# A nanobody against the sulfur carrier protein ThiS

The surface this nanobody covers on ThiS, a sulfur carrier protein from Burkholderiales, has three parts: a hydrophobic patch formed by strands and a neighbouring loop, a short charged helix, and the tail at the C-terminus.

Target sequence: MKQITVNGEPRDVAEGTTLAQLVEALGQAPQALATAVNGEFIARDARATVHLAEGDAVFTFQPITGG

Starting nanobody: QVQLQESGGGLVQAGGSLRLSCAASGSTLSSYNTGWYRQAPGKEREFVAGIFYPGFTHYADSVKGRFTISRDNAKNTVYLQMNSLKPEDTAVYYCAVLTGDVPDDDPFGVEYVDYWGQGTQVTVSS

Here is the predicted structure of the unmutated complex.
Amino acid sequence: MKQITVNGEPRDVAEGTTLAQLVEALGQAPQALATAVNGEFIARDARATVHLAEGDAVFTFQPITGG
Amino acid sequence: QVQLQESGGGLVQAGGSLRLSCAASGSTLSSYNTGWYRQAPGKEREFVAGIFYPGFTHYADSVKGRFTISRDNAKNTVYLQMNSLKPEDTAVYYCAVLTGDVPDDDPFGVEYVDYWGQGTQVTVSS
Repeated sequence: MKQITVNGEPRDVAEGTTLAQLVEALGQAPQALATAVNGEFIARDARATVHLAEGDAVFTFQPITGG
Repeated sequence: QVQLQESGGGLVQAGGSLRLSCAASGSTLSSYNTGWYRQAPGKEREFVAGIFYPGFTHYADSVKGRFTISRDNAKNTVYLQMNSLKPEDTAVYYCAVLTGDVPDDDPFGVEYVDYWGQGTQVTVSS
């Protein structure tokens, strides 16, 4: 098991867990949600290639800008 | 109306560094996604680096690890720190603001830009 954070909250994930799998497990609609890992944006179609590591900081945010 | 003014371009030797600035007026940059784009002679304008309204960053593969985008909200200014410059980085660099919804798979596509700056020339000599 690896410990990460999601929006600042601790979470354990299995070895080999991808960002795509994490987003699915959060129960949110993937296309309505932007994600960043360690401050860097990860596109929706790239999430499956990002393997989560110990200490990763995952953030979710709306892709909508100032209006 | 949003106005964007780039500065900091110039001539630099390969391996050198430049820092571009983009001062905005008529809009608060921390409310929008902001990006740097570039256009080399005979090529289409391409995305270089972007910063989302919450502060997260995104880079084109060709510049990742060499360029850094940042924002100073107090000065309403976005920067592009360019290190390890190569002749292939030679282009006119444009600051841009994206005010609408963007897709999460291509959030800085040129077609989503609402406001462009006038551009600043960067020339990297070998």

Numbering runs sequentially along each chain and follows no antibody scheme. All structures and binding outcomes here are computed predictions, and none has been measured.

At the start, the binder's CDR2 loop lies over target A36, F41, F59 and F61. Its CDR3 reaches R44 and R47 in the target helix, and all three CDRs meet the tail, which runs from about Q62 to G67. Each trial alters the current lead, initially the starting nanobody, and is compared with it. Every changed residue belongs to the binder.

## CDR2 and CDR3 across the site

Problem: In trial 1, what happens when F52W in CDR2 is combined with T99S, G100K and D105N in CDR3?

Solution: The variant is predicted to bind far more weakly, and the starting design stays. Binder F52 lies against target F41 and F61, T99 hydrogen-bonds with target T65, G100 grazes that same residue, and D105 forms a salt bridge with target R44. After the changes, the model cannot place the binder reliably. Tryptophan might crowd the aromatic patch, but no single change can be blamed.

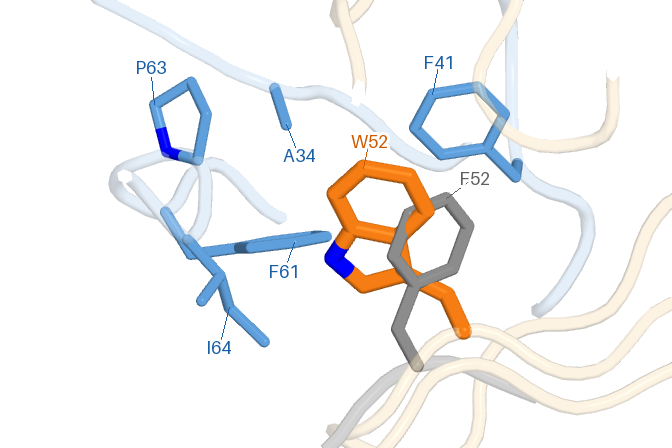
F52W is shown near target F41, F61 and P63, with the old side chain in gray, the new one in orange and target residues in blue. Each close-up shows one of several predicted models, with close polar atoms joined by dashes; the text counts only contacts that most of the models share.

## CDR3 along the tail and helix

Problem: What does G100E do by itself in trial 2?

Solution: Predicted binding stays about the same, so the change is not kept. Where glycine only brushes target T65, glutamate makes a hydrogen bond to it involving the backbone. Further along the loop, binder D104 loses its backbone hydrogen bond with target R44, and D105 loses its salt bridge. The gain and losses may cancel.

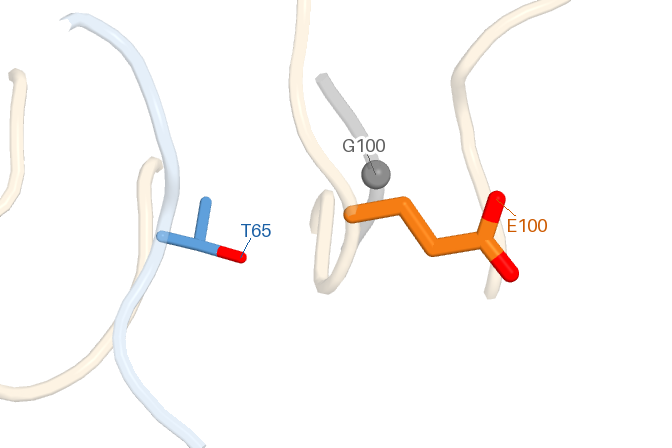
G100E is shown beside target T65.

Problem: Trial 3 lengthens an acidic side chain with D101E. How does it fare?

Solution: No real difference in binding is expected, and the current lead stands. Aspartate and glutamate both rest against target I64. The charge and the contact are preserved, and there appears to be room for the extra methylene.

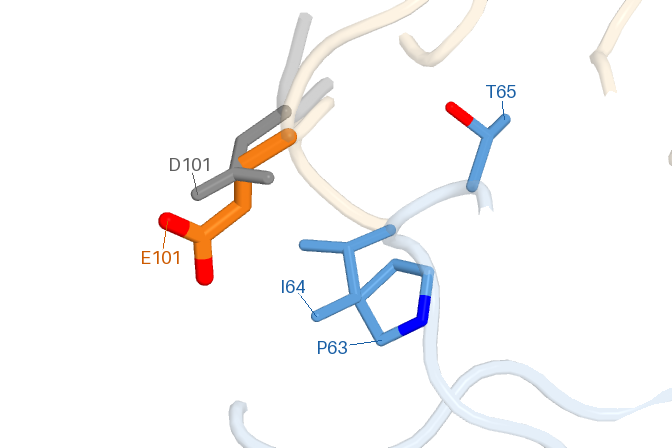
D101E is shown with target P63, I64 and T65.

Problem: Trial 4 tries D105N alone. What follows from replacing the acid with its amide?

Solution: This variant is predicted to bind more tightly and becomes the current lead. Aspartate forms a salt bridge with target R44. Asparagine instead settles against target D45 and hydrogen-bonds to both its backbone and its side chain. A plausible reason is that an amide can donate hydrogen bonds to D45, whereas a carboxylate would repel it. The same change appears in trial 1, which shows how little a combined result says about each member.

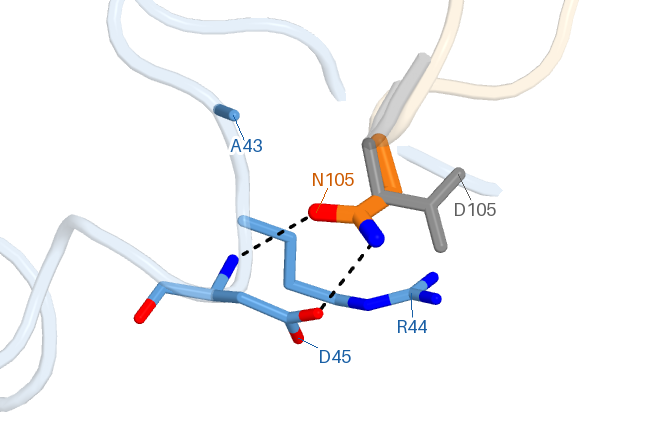
D105N is shown with target A43, R44 and D45.

Problem: What is the effect of removing a side chain with D101G in trial 5?

Solution: The change is expected to hurt badly and is dropped. Aspartate leans on target I64, while the glycine variant has no dependable bound position. Since glutamate is tolerated here, exact length seems to matter less than having a side chain. Glycine may also leave CDR3 too flexible.

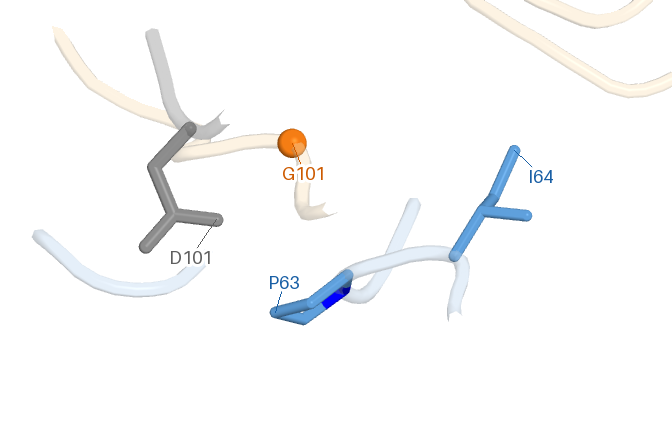
D101G is shown near target P63 and I64.

## The CDR loops around the tail

Problem: In trial 6, how does S31T in CDR1 compare with the current lead?

Solution: The two are predicted to bind about equally, and serine stays. Either residue makes a backbone-to-backbone hydrogen bond with target G66. That bond does not use the side chain, which probably explains why an added methyl group matters little.

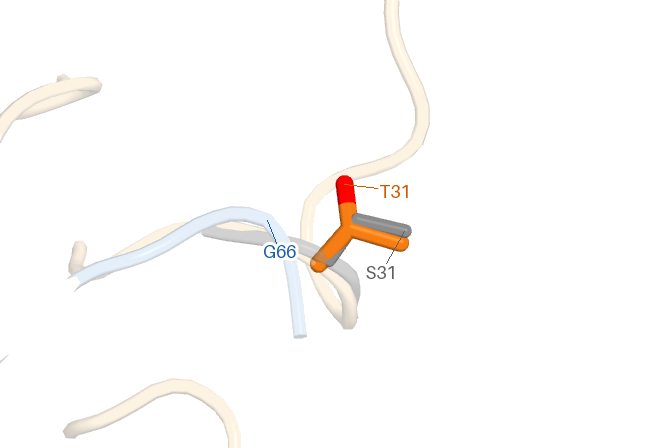
S31T is shown beside target G66.

Problem: Trial 7 enlarges a CDR2 ring with Y53W. What comes of it?

Solution: Expected binding is essentially unchanged, so the current lead keeps tyrosine. Tyrosine touches target F61 and T65 and hydrogen-bonds to the backbone of Q62. Tryptophan keeps the Q62 bond, adds one to the backbone of I64, and lies against T65 and G66. Binder N33 also gains a bond to the backbone of target P63. These additions bring no clear benefit, perhaps because contact with F61 is given up.

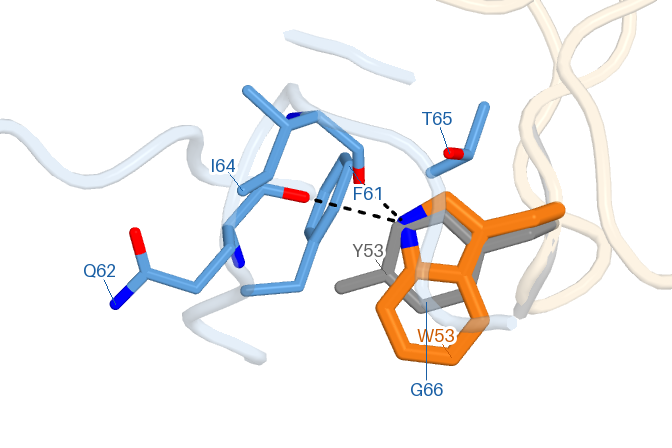
Y53W is shown with target F61, Q62, I64, T65 and G66.

Problem: What happens in trial 8, with Y53F and H58F in CDR2 plus D101N and V102G in CDR3?

Solution: Together they are predicted to weaken binding greatly, and none is kept. Binder F53 touches target F61 and I64 but lacks the hydroxyl that bonds to Q62. F58 meets target F41 as histidine does. N101 keeps the contact with target I64, bonds to its backbone and reaches P63, while G102 loses valine's contact with P63.

Binder T99 also loses its bond with target T65. D104 gives up its salt bridge and backbone-to-backbone bond with target R44, though it gains a different bond to that backbone and a contact with A43. The missing hydroxyl or a looser CDR3 could be responsible, but the trial cannot separate them.

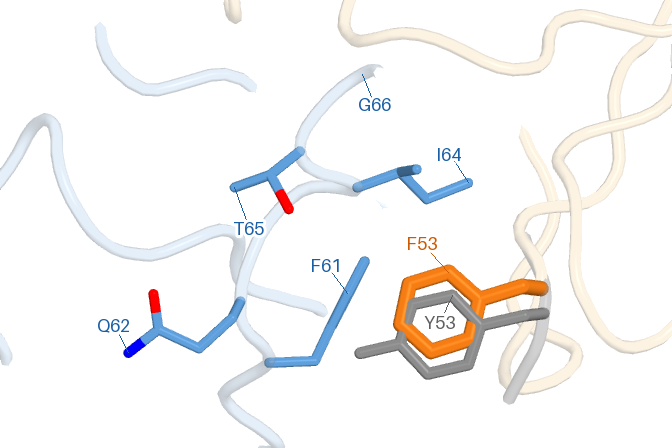
Y53F is shown with target F61, Q62, I64, T65 and G66.

Problem: Trial 9 makes V102T in CDR3. What does a polar side chain of similar shape do?

Solution: It is expected to help, and the current lead now carries V102T along with D105N. Valine rests on target P63, yet threonine has no consistent target contact. Elsewhere, binder T57 gains a bond to the backbone of target G39, and D104 meets target A43 and exchanges one bond to the R44 backbone for another. Binder Y53 and T99 lose their contacts with target T65. The contacts do not clearly explain the gain, which may come from how the loop settles.

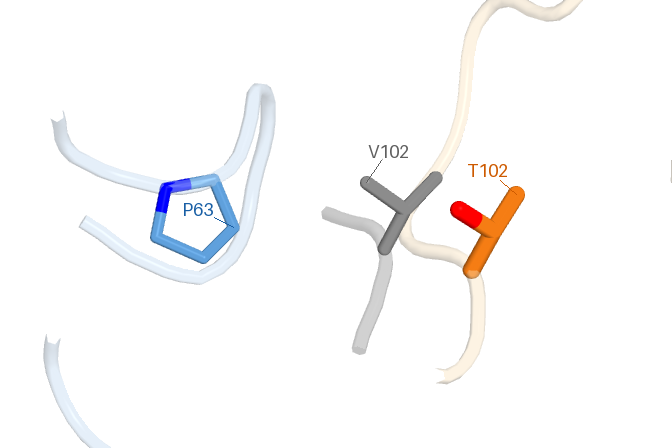
V102T is shown near target P63.

## The hydrophobic patch and its rim

Problem: Trial 10 combines F56Y, T57I and H58P in CDR2 with D101T in CDR3. What is the result?

Solution: Much weaker binding is predicted, and the set is discarded. In the current lead, F56 nestles among target A36, G39, F59 and F61. T57 pairs its backbone with target G39 and F41, H58 lies against F41, and D101 only skims the tail. The variant yields no trustworthy complex. Proline could distort the backbone pairing, or a hydroxyl could be unwelcome in the hydrophobic patch, but neither is tested alone.

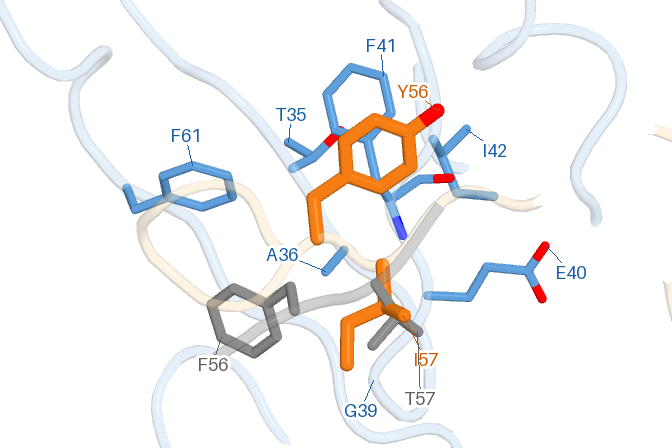
F56Y and T57I are shown near target A36, G39, E40, F41 and F61, with the variant laid onto the earlier design's pose.

Problem: In trial 11, how does the aromatic-to-aliphatic change F52L fare?

Solution: Leucine is predicted to bind more weakly, so phenylalanine stays. Both touch target F41 and F61. Binder N105 gains a bond to target D45, but T57 loses one to target G39, and D104 loses its hold on target A43 and the R44 backbone. A flat ring probably fits the two target rings better than a smaller, branched chain.

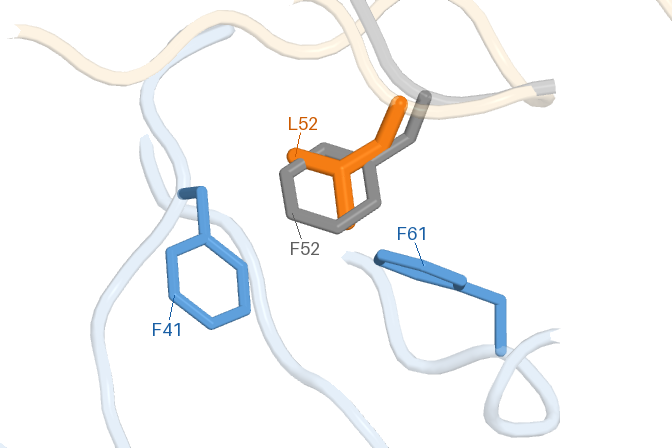
F52L is shown with target F41 and F61.

Problem: What does shrinking the neighbouring residue with Y53V do in trial 12?

Solution: This change is expected to hurt and is not carried forward. Tyrosine now lies against target F61 and I64 and bonds to the backbone of Q62. Valine only grazes I64, although binder Y32 picks up a contact with target G66. With tryptophan tolerated, the position seems to favor a large ring that can donate a hydrogen bond.

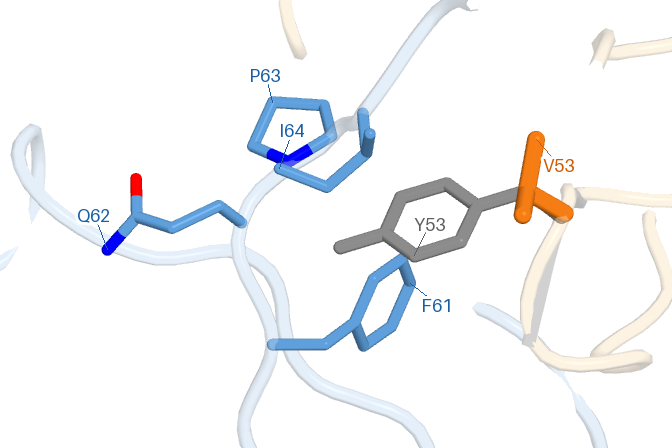
Y53V is shown with target F61, Q62, P63 and I64.

Problem: Trial 13 makes F56G in CDR2. How does the design respond?

Solution: Predicted binding falls sharply, and F56 is retained. Its ring fills the space among target A36, G39, F59 and F61, and without it no reliable binding arrangement emerges. This single change suggests that F56 is a hydrophobic anchor, though glycine's flexibility may add to the loss.

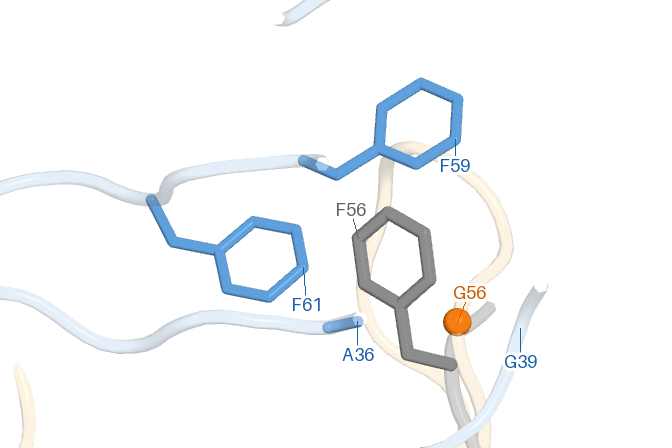
F56G is shown with target A36, G39, F59 and F61.

## From the tail to the helix and patch

Problem: What happens when trial 14 adds a long nonpolar side chain to CDR3 with G100M?

Solution: The variant is predicted to bind more weakly, leaving the current lead in place. Glycine just brushes target I64, whereas methionine lies against target G66. The new contact does not explain the loss. Glutamate is tolerated here in an earlier design, so size alone is an unlikely cause, and this spot may simply suit a greasy side chain poorly.

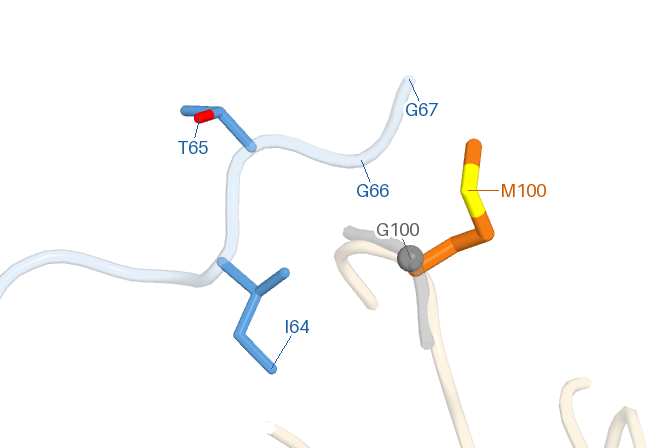
G100M is shown with target I64, T65, G66 and G67.

Problem: Trial 15 joins Y53W and H58Y in CDR2 with D101E and D104N in CDR3. How do they do together?

Solution: The combination is predicted to bind more tightly, and all four changes enter the current lead. W53 keeps the bond to the target Q62 backbone and the I64 contact, trading F61 for T65. Y58 takes histidine's place against target F41, and E101 rests on target I64, which aspartate only skims. N104 stays against target R44 and bonded to its backbone, giving up A43 but adding a bond to the backbone of target L33.

Elsewhere, binder N33 bonds to the backbone of target P63, F52 reaches that proline, and N105 bonds to the backbone of target D45. Y53W and D101E are each neutral alone in earlier designs, so H58Y, D104N or cooperation among the changes may be responsible. None can be credited individually.

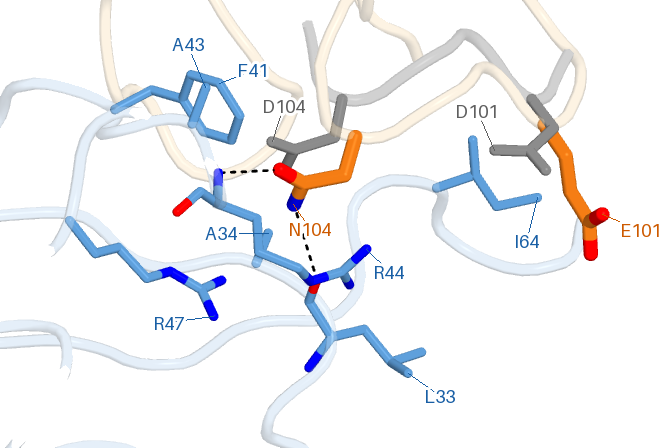
D104N and D101E are shown with target L33, A43, R44, R47 and I64.

Problem: In trial 16, what does F52I do in CDR2?

Solution: It is expected to hurt severely and is not kept. Isoleucine still touches target F41 and F61 but misses P63. Binder N33 loses its bond to target P63, and W53 loses its bond to target Q62 and its contact with T65. New contacts from binder Y32 to target G67, T102 to P63 and N104 to the P30 backbone evidently do not compensate. As with leucine, a branched chain seems a poor substitute for the ring, which may also help position the tail.

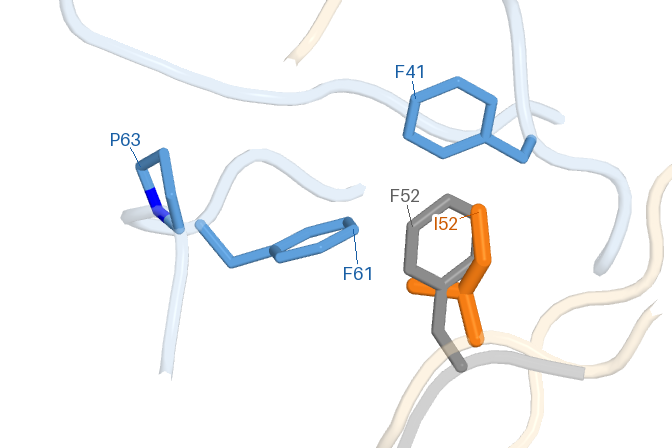
F52I is shown with target F41, F61 and P63.

## The whole interface

The best design is the one from trial 15, carrying Y53W, H58Y, D101E, V102T, D104N and D105N. It is predicted to bind far more tightly than the starting nanobody, and its interface is modelled with confidence.

Final sequence: QVQLQESGGGLVQAGGSLRLSCAASGSTLSSYNTGWYRQAPGKEREFVAGIFWPGFTYYADSVKGRFTISRDNAKNTVYLQMNSLKPEDTAVYYCAVLTGETPNNDPFGVEYVDYWGQGTQVTVSS

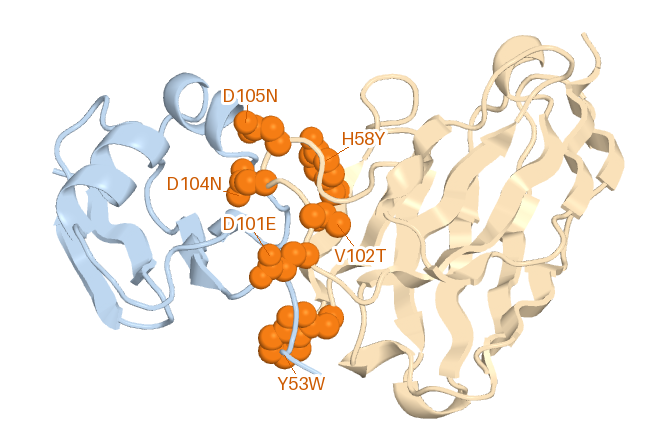
The whole final complex is shown with the target in pale blue, the binder in pale orange and the side chains that differ from the start as orange spheres.

On the hydrophobic patch, the predictions favor aromatic rings: binder F56 among target A36, G39, F59 and F61, and binder F52 against target F41, F61 and P63. Binder Y58 and P107 also cover target F41, T57 pairs with the target backbone, and framework K64 forms a salt bridge with target E40, though none of these is tested alone.

Along the tail, they favor tyrosine or tryptophan at binder position 53, able to bond to the target Q62 backbone, and aspartate or glutamate at 101 near target I64. Threonine is preferred to valine at 102. At the helix, asparagine at 105 suits target D45, and asparagine at 104 is compatible with the backbone of target L33 and R44.

The predictions argue against glycine at binder positions 56 and 101, leucine or isoleucine at 52, valine at 53 and methionine at 100. They favor preserving the aromatic fit in CDR2 and matching polar groups to their immediate neighbours, since an added contact alone does not reliably improve expected binding.